Engineer: The target is a DUF2249 domain-containing protein, and the binder is a nanobody.

Target sequence: MTWIRAAAPARPQAGRSFHQETAVSDSTAAPDYTAHPFDARGIARRFRHSAIFGALGALEPGEAMRFVNDHDPLPLLAQLSERFGDRIEILYRQRQQGAIVIDFVVRA

Starting nanobody: QVQLVESGGGLVQAGGTLKLSCAASGSIDAILWTAWYRQAPGKQRELVASININDTTKYADSVKGRFTISKDNAENTLYLRMNSLKPEDTAVYYCKANIIGDLRLRTYWGQGTQVTVSS

In silico complex, binder last:
């Protein structure tokens, strides 16, 4: 019983606004972070990794990179998860061929 | 939701063999990385072996040549075959996985399975 690792359900999920109202608001409509677009489709493949990691490292908690790519970047996602762990949240906005959109949300 | 459940632990004499299994269930679109960790009493949890989506494996030095990690993508199951077991391999073994499901990438841990190697 060393680990009680519920998937981050103990933390408010997307749409949980920290706007400080006492009434329960619909948390599914408003993002709780600021997204900055980052379209990798225009970046030469040899530079993409460094550009992504460098740009993501410049963000503060409450900000996100809205990453756009031409294919599902599973190896990159594994690298990001390994390097940043729970400091970032990875959310697909669109998973269509030719137009993958993922928010890399900085939480800590 | 995704759940990881380990099985296959138990008591074995030194020099023996065990095969651990970790079955993943729930909303699973892709498993990017999986690993076995272990924690002996009074020690920090340590990585034993990992395997990524491209089948690249890594092993702790203490288990190289004795342990083999593998996976069955069709069954969403991770395995650890442990040969030539030593008393120092005694620990709770945990499964860990990075899984995409419900449009999110999350890390999951199993509850652990006890392995005890008698001398």
């Amino acid at each position: 019983m060393t680990w009680i690792r519920a998937a981050a359900p103990a933390r408010p999920q997307a749409g949980r606004s920290f706007h400080q109202e006492t009434a329960v608001s619909d948390s599914t409509a408003a993002p709780d972070y600021t997204a900055h677009p980052f379209d990798a489709r225009g970046i030469a493949r040899r530079f993409r990794h460094s550009a992504i990691f460098g740009a993501l490292g410049a963000l503060e908690p409450g900000e996100a990179m809205r990453f756009v790519n031409d294919h599902d970047p599973l190896p990159l996602l594994a690298q990001l998860s390994e390097r940043f762990g729970d400091r970032i949240e990875i959310l697909y906005r669109q998973r269509q061929q030719g137009a993958i959109v993922i928010d890399f949300v900085v939480r800590a | 939701q995704v759940q990881l459940v380990e099985s296959g632990g138990g008591l074995v004499q030194a020099g023996g063999t065990l095969k651990l299994s970790c079955a993943a269930s729930g909303s699973i679109d892709a498993i990017l990385w999986t690993a076995w960790y272990r924690q002996a009493p009074g020690k920090q949890r340590e990585l034993v072996a990992s395997i990524n989506i491209n089948d690249t494996t890594k092993y702790a030095d203490s288990v190289k040549g004795r342990f083999t990690i593998s996976k069955d993508n069709a069954e969403n199951t991770l395995y650890l075959r442990m040969n030539s077991l030593k008393p120092e391999d005694t620990a709770v073994y945990y499964c860990k996985a990075n899984i995409i499901g419900d449009l999110r990438l999350r890390t999951y841990w199993g509850q652990g399975t006890q392995v005890t190697v008698s001398s």

Where do they meet?

Analyst: The site combines a helical face of the target, including Leu74, Leu77, Ala78 and Ser81, with a strand carrying Ile90, Leu91, Tyr92 and Arg95. Numbering is sequential along each chain, not an antibody scheme, and residues belong to the nanobody unless assigned to the target. Every structure and binding effect here is computed, not measured.

Engineer: What comes of the first step, D29Q in CDR1 with I100Y and R104S in CDR3?

Analyst: Predicted binding is far weaker. Originally, Asp29 and Arg104 form salt bridges with target Arg95 and Glu89, while Ile100 rests against target Tyr92. The variant cannot be placed reliably, so lost charge pairing is only a plausible cause.

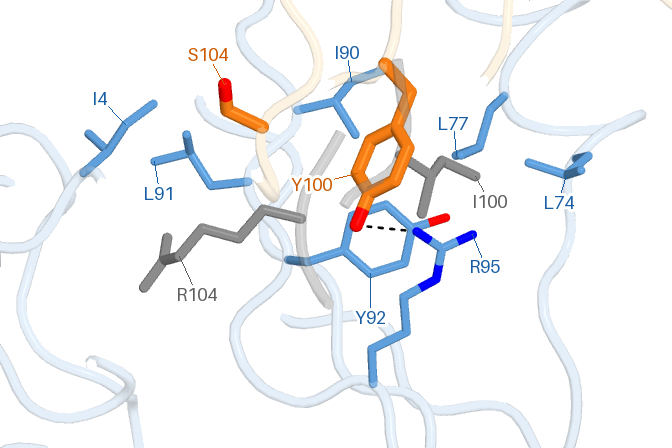
I100Y and R104S near target Leu91 and Tyr92, with old side chains gray, new ones orange and target residues blue. Here and below, any dashes link polar atoms that lie close in one sampled model; a bond that most other predictions lack is treated as absent in the text.

Engineer: And N98L with I100F, both in CDR3?

Analyst: The calculation strongly disfavors them and yields no trustworthy complex. Leucine cannot reproduce Asn98's hydrogen bond to target Ser81, and phenylalanine may fit poorly beside target Tyr92.

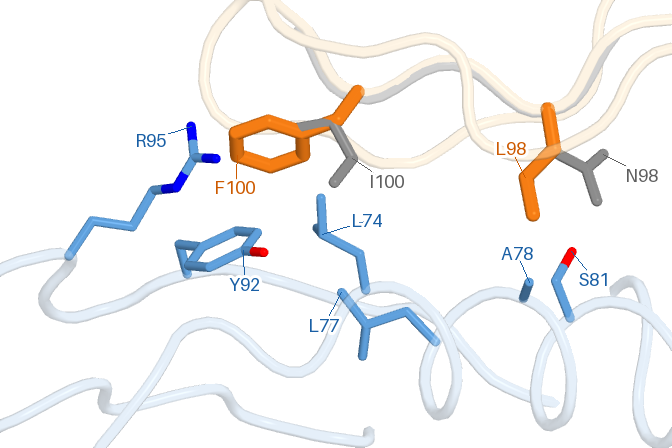
I100F and N98L overlaid on the earlier pose, near target Ser81 and Tyr92.

Engineer: How about I100D, R104L and Y108D in the same loop?

Analyst: This is expected to be a much weaker binder. Its placement is uncertain, but it puts charge at a hydrophobic contact and removes the arginine paired with target Glu89. Tyr108 has no lasting contact to lose.

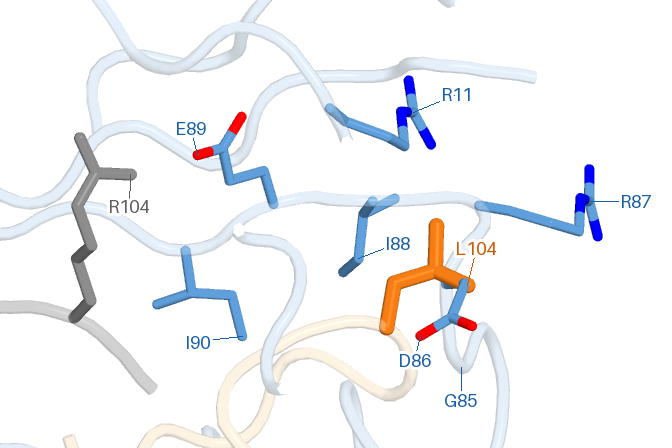
R104L overlaid on the earlier pose, near target Glu89 and Ile90.

Engineer: What if I100D and R104L come with T107S?

Analyst: Predicted binding is again far weaker, with no dependable pose. Thr107 only grazes target Ser81, so the shared substitutions are the likelier cause, though neither is isolated.

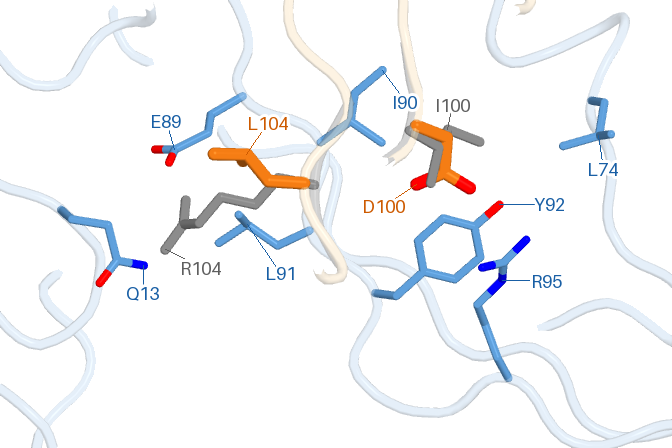
R104L and I100D overlaid on the earlier pose, near target Glu89, Leu91 and Tyr92.

Engineer: What about A30L in CDR1 and N54S in CDR2?

Analyst: The pair is predicted to be beneficial and is carried forward as the running best. Leu30 nestles against target Leu74, which alanine only brushes, while Ser54 gives up a faint contact with target Pro75. The pose shifts, adding a salt bridge from Arg106 to target Glu89 and a hydrogen bond from Thr107 to target Ser81. Either the packing or these polar contacts could explain the gain.

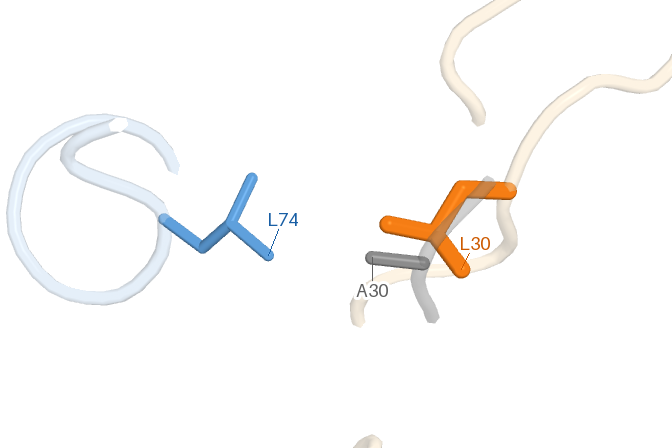
A30L beside target Leu74.

Engineer: From there, what do T34Q in CDR1 and N98D do?

Analyst: The variant is predicted to bind far more weakly. Asp98 keeps the hydrogen bond to target Ser81, although Thr107 loses its own. Position 34 has no steady contact before or after, so the contacts hardly explain so large a drop.

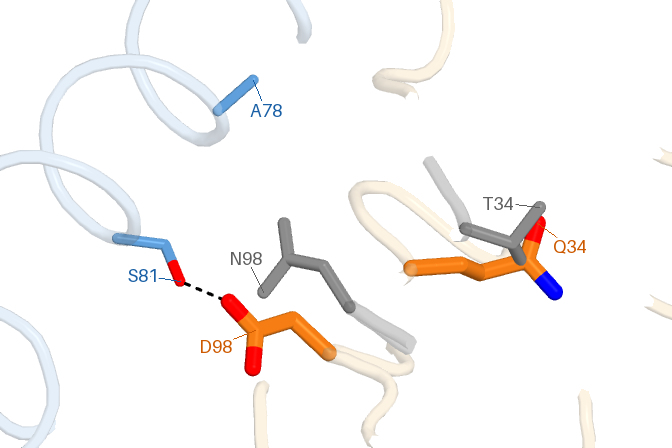
N98D and T34Q near target Ala78 and Ser81.

Engineer: And T34Q with N98R, plus T56I in CDR2?

Analyst: Predicted binding is weaker. Arg98 still bonds to target Ser81 and lies against target Gly85, while positions 34 and 56 stay off the interface. The shifted pose gains hydrogen bonds to target Glu82 and Asp86, but separates Leu32 from target Leu74, Leu105 from target Leu77 and Arg106 from target Glu89, apparently a poor trade.

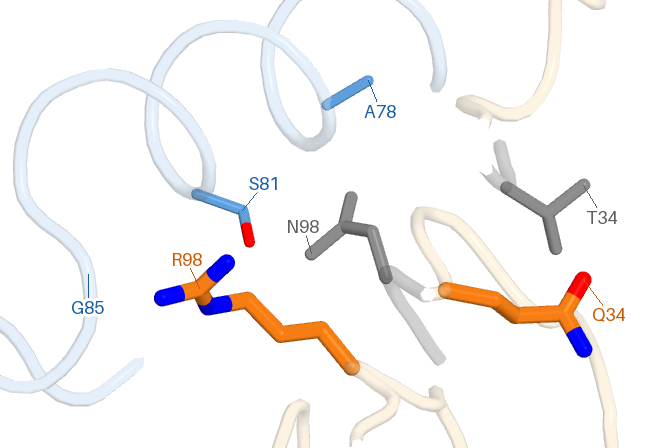
N98R and T34Q near target Ala78, Ser81 and Gly85.

Engineer: How do N98S, R104I and L105W fare in CDR3?

Analyst: They are predicted to be strongly deleterious. In the running best, Leu105 fits against target Leu77 and Ile90 and pairs its backbone with the latter. Tryptophan may crowd that spot, and Ile104 cannot form a salt bridge, but no reliable structure confirms either explanation.

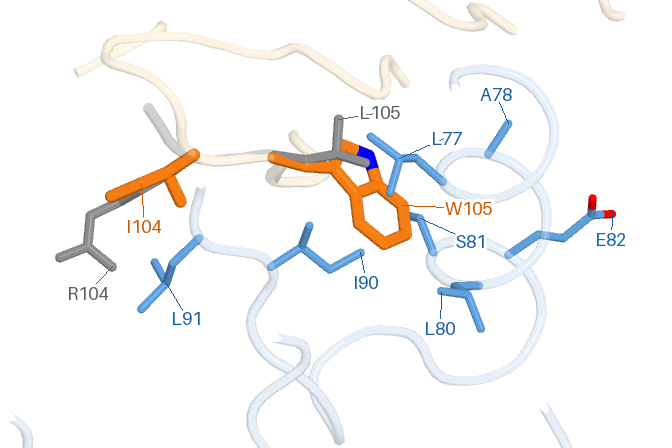
L105W and R104I overlaid on the earlier pose, near target Leu77, Ile90 and Leu91.

Engineer: What about W33Q in CDR1 with L103D in CDR3?

Analyst: The pair is predicted to be neutral, so the running best stands. Position 33 meets the helix only lightly either way. Asp103 loses leucine's packing against target Tyr92 but keeps the backbone hydrogen bond to it, which may matter more. Arg106's salt bridge also disappears.

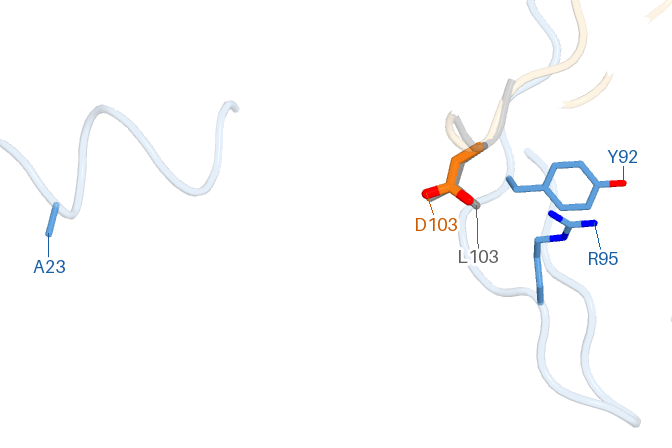
L103D near target Tyr92 and Arg95.

Engineer: And W33Q with N98K?

Analyst: That is expected to be a weaker binder. Lys98 adds a hydrogen bond to the backbone of target Ser81, but the nanobody shifts. Leu32 leaves target Leu74, Leu105 leaves target Leu77 and Arg106 loses its salt bridge, which probably outweighs the addition.

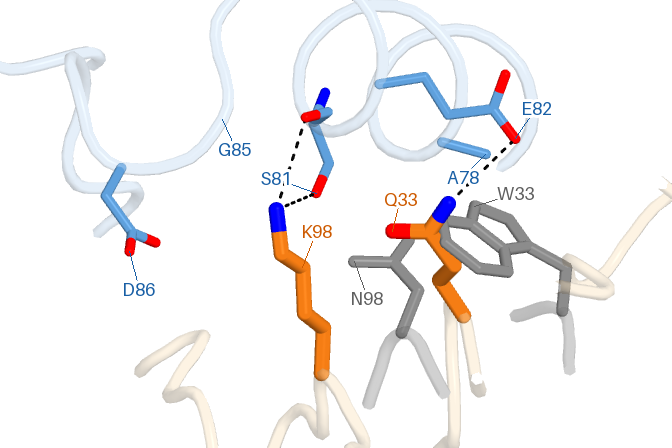
N98K and W33Q near target Ser81 and Glu82.

Engineer: What about W33Q with N98R?

Analyst: It is also disfavored by the calculation. Arg98 retains the bond to target Ser81, reaches the backbone of target Gly85 and forms a salt bridge with target Asp86. The nanobody adopts a different pose, however, so these local gains may cost overall fit.

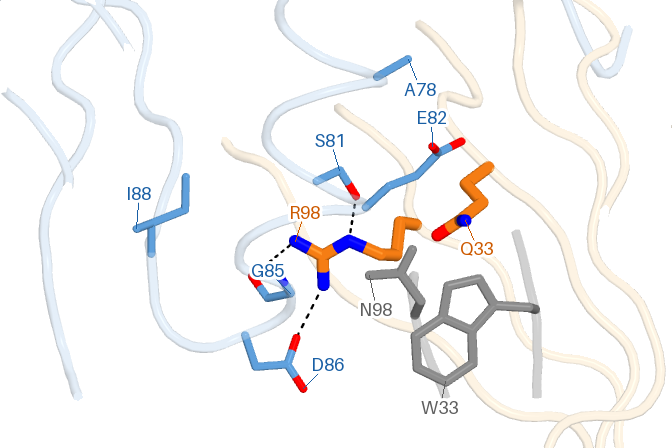
N98R and W33Q near target Ser81, Gly85 and Asp86.

Engineer: What follows from D29N and L30I in CDR1, with R106Y in CDR3?

Analyst: Predicted binding is weaker. Ile30 still covers target Leu74, but the salt bridges from positions 29 and 106 to target Arg95 and Glu89 are gone. The shifted pose brings Trp33 and Asn52 to target Glu82, seemingly too little compensation.

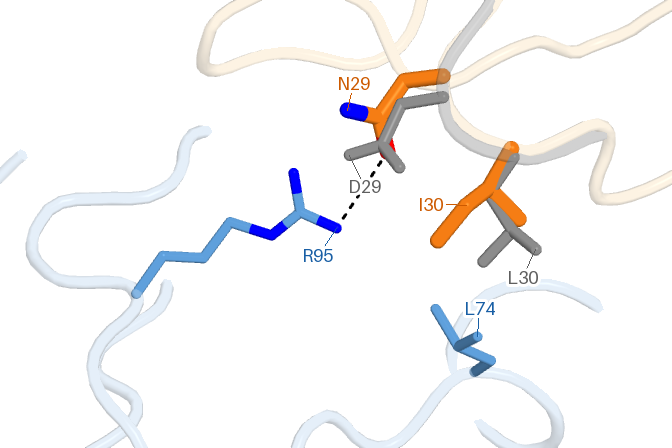
L30I and D29N near target Leu74 and Arg95, with the old binder overlaid on the new pose.

Engineer: And D29N with L103D?

Analyst: This variant is predicted to bind far more weakly and has no credible placement. Since L103D is tolerated alongside W33Q, suspicion falls on removing Asp29's charge opposite target Arg95, though the combination could be responsible.

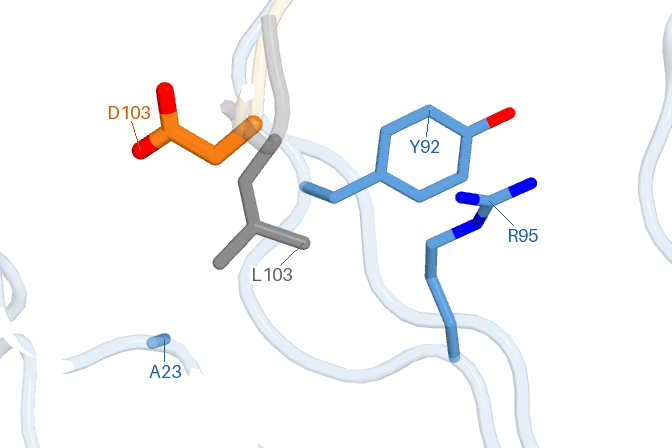
L103D overlaid on the earlier pose, near target Tyr92 and Arg95.

Engineer: What happens when W33Q, N98D and L103D come together?

Analyst: Predicted binding is stronger, and all three enter the running best. Gln33 skims target Ala78, Asp98 bonds to target Ser81, and Asp103 keeps only its backbone bond to target Tyr92. The other two substitutions are neutral as a pair, so N98D appears to help here, despite its poor showing with T34Q. Aspartate may accept the serine's hydrogen bond better, and Arg106's salt bridge survives this time.

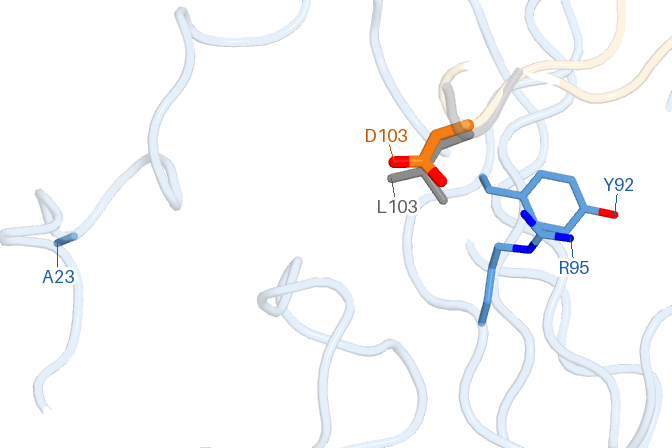
L103D with target Tyr92 and Arg95.

Engineer: On that design, what about L30A, with D98K and D102R in CDR3?

Analyst: It is predicted to bind far more tightly and becomes the running best. Ala30 now suffices to contact target Leu74, and Lys98 maintains the bond to target Ser81. Arg102 makes a backbone hydrogen bond to target Arg95, where aspartate has no lasting contact, and Asn52 bonds to target Glu82. These additions may explain the gain, but no substitution earns sole credit. Lys98 also occurs in a disfavored step, so context seems important.

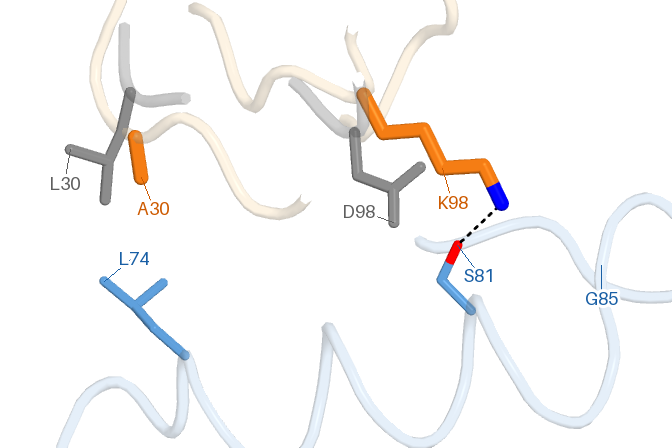
D98K and L30A near target Leu74, Ser81 and Gly85.

Engineer: How about L32M, I53V and R102Q, one in each CDR?

Analyst: Together they are predicted to be strongly deleterious. Met32 preserves contact with target Leu74, Leu77 and Ala78, but the shorter Val53 only skims target Leu74, and Gln102 loses the bond to target Arg95. These losses may outweigh Asp103's new packing and salt bridge with target Tyr92 and Arg95 in the shifted pose.

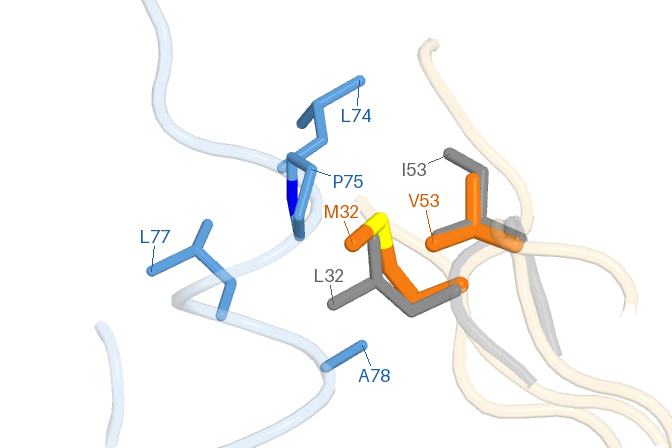
L32M and I53V near target Leu74, Leu77 and Ala78, with the old binder overlaid on the new pose.

Engineer: And K98P with D103Y?

Analyst: Predicted binding is much weaker. Tyr103 adds packing against target Tyr92, but proline gives up the hydrogen bond to target Ser81 and may distort the loop. Asn52 also loses its bond to target Glu82.

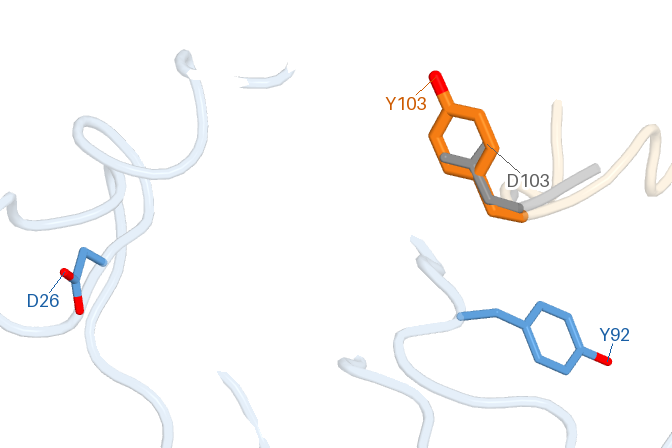
D103Y near target Asp26 and Tyr92.

Engineer: What do L32Y, I53V and L105F give?

Analyst: They are heavily disfavored by the calculation. Phe105 keeps its hold on target Ile90 and spreads across the helix, but Tyr32 loses target Leu77, while Val53 and Ala30 lose target Leu74. Lys98 trades target Ser81 for a salt bridge with target Glu82. The larger rings may push the nanobody out of position.

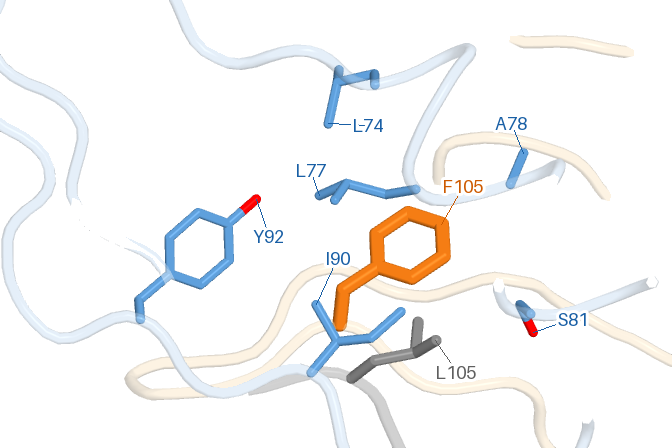
L105F among target Leu74, Leu77, Ala78, Ser81 and Ile90.

Engineer: Which design is best overall?

Analyst: The one from the L30A, D98K and D102R step. It differs from the start by W33Q, N54S, N98K, D102R and L103D, and is expected to be a far stronger binder, with a confidently modelled interface.

Its sequence: QVQLVESGGGLVQAGGTLKLSCAASGSIDAILQTAWYRQAPGKQRELVASINISDTTKYADSVKGRFTISKDNAENTLYLRMNSLKPEDTAVYYCKAKIIGRDRLRTYWGQGTQVTVSS

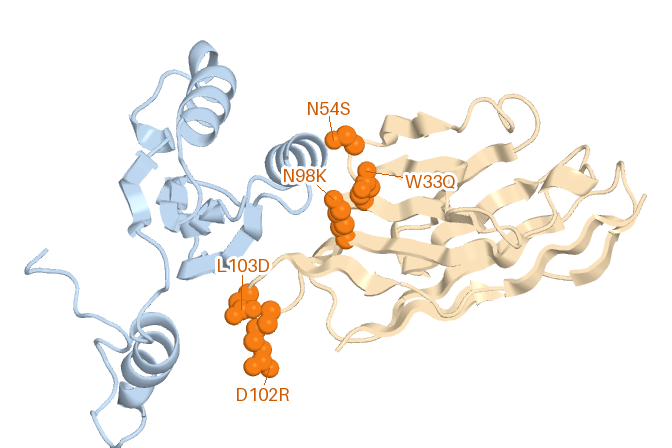
The whole final complex, with the target pale blue, the binder pale orange and side chains that differ from the start as orange spheres.

Engineer: So what does this target want from a binder?

Analyst: The predictions favor aliphatic side chains around target Leu74, supplied by Ala30, Leu32 and Ile53. Along the target strand, they favor backbone hydrogen bonds from Arg102, Asp103 and Leu105, with Ile100 against target Tyr92, Arg104 against target Leu91 and Leu105 against target Ile90. Position 103 need not be hydrophobic.

They also favor an acid at 29 facing target Arg95, a polar Asn52 facing target Glu82, and a hydrogen-bonding side chain at 98 for target Ser81, its best charge depending on context. They disfavor combinations that put aromatics at 32, 100 or 105, shorten Ile53, place aspartate at 100 or proline at 98, or neutralize Asp29 or Arg104, although none of these changes is seen alone.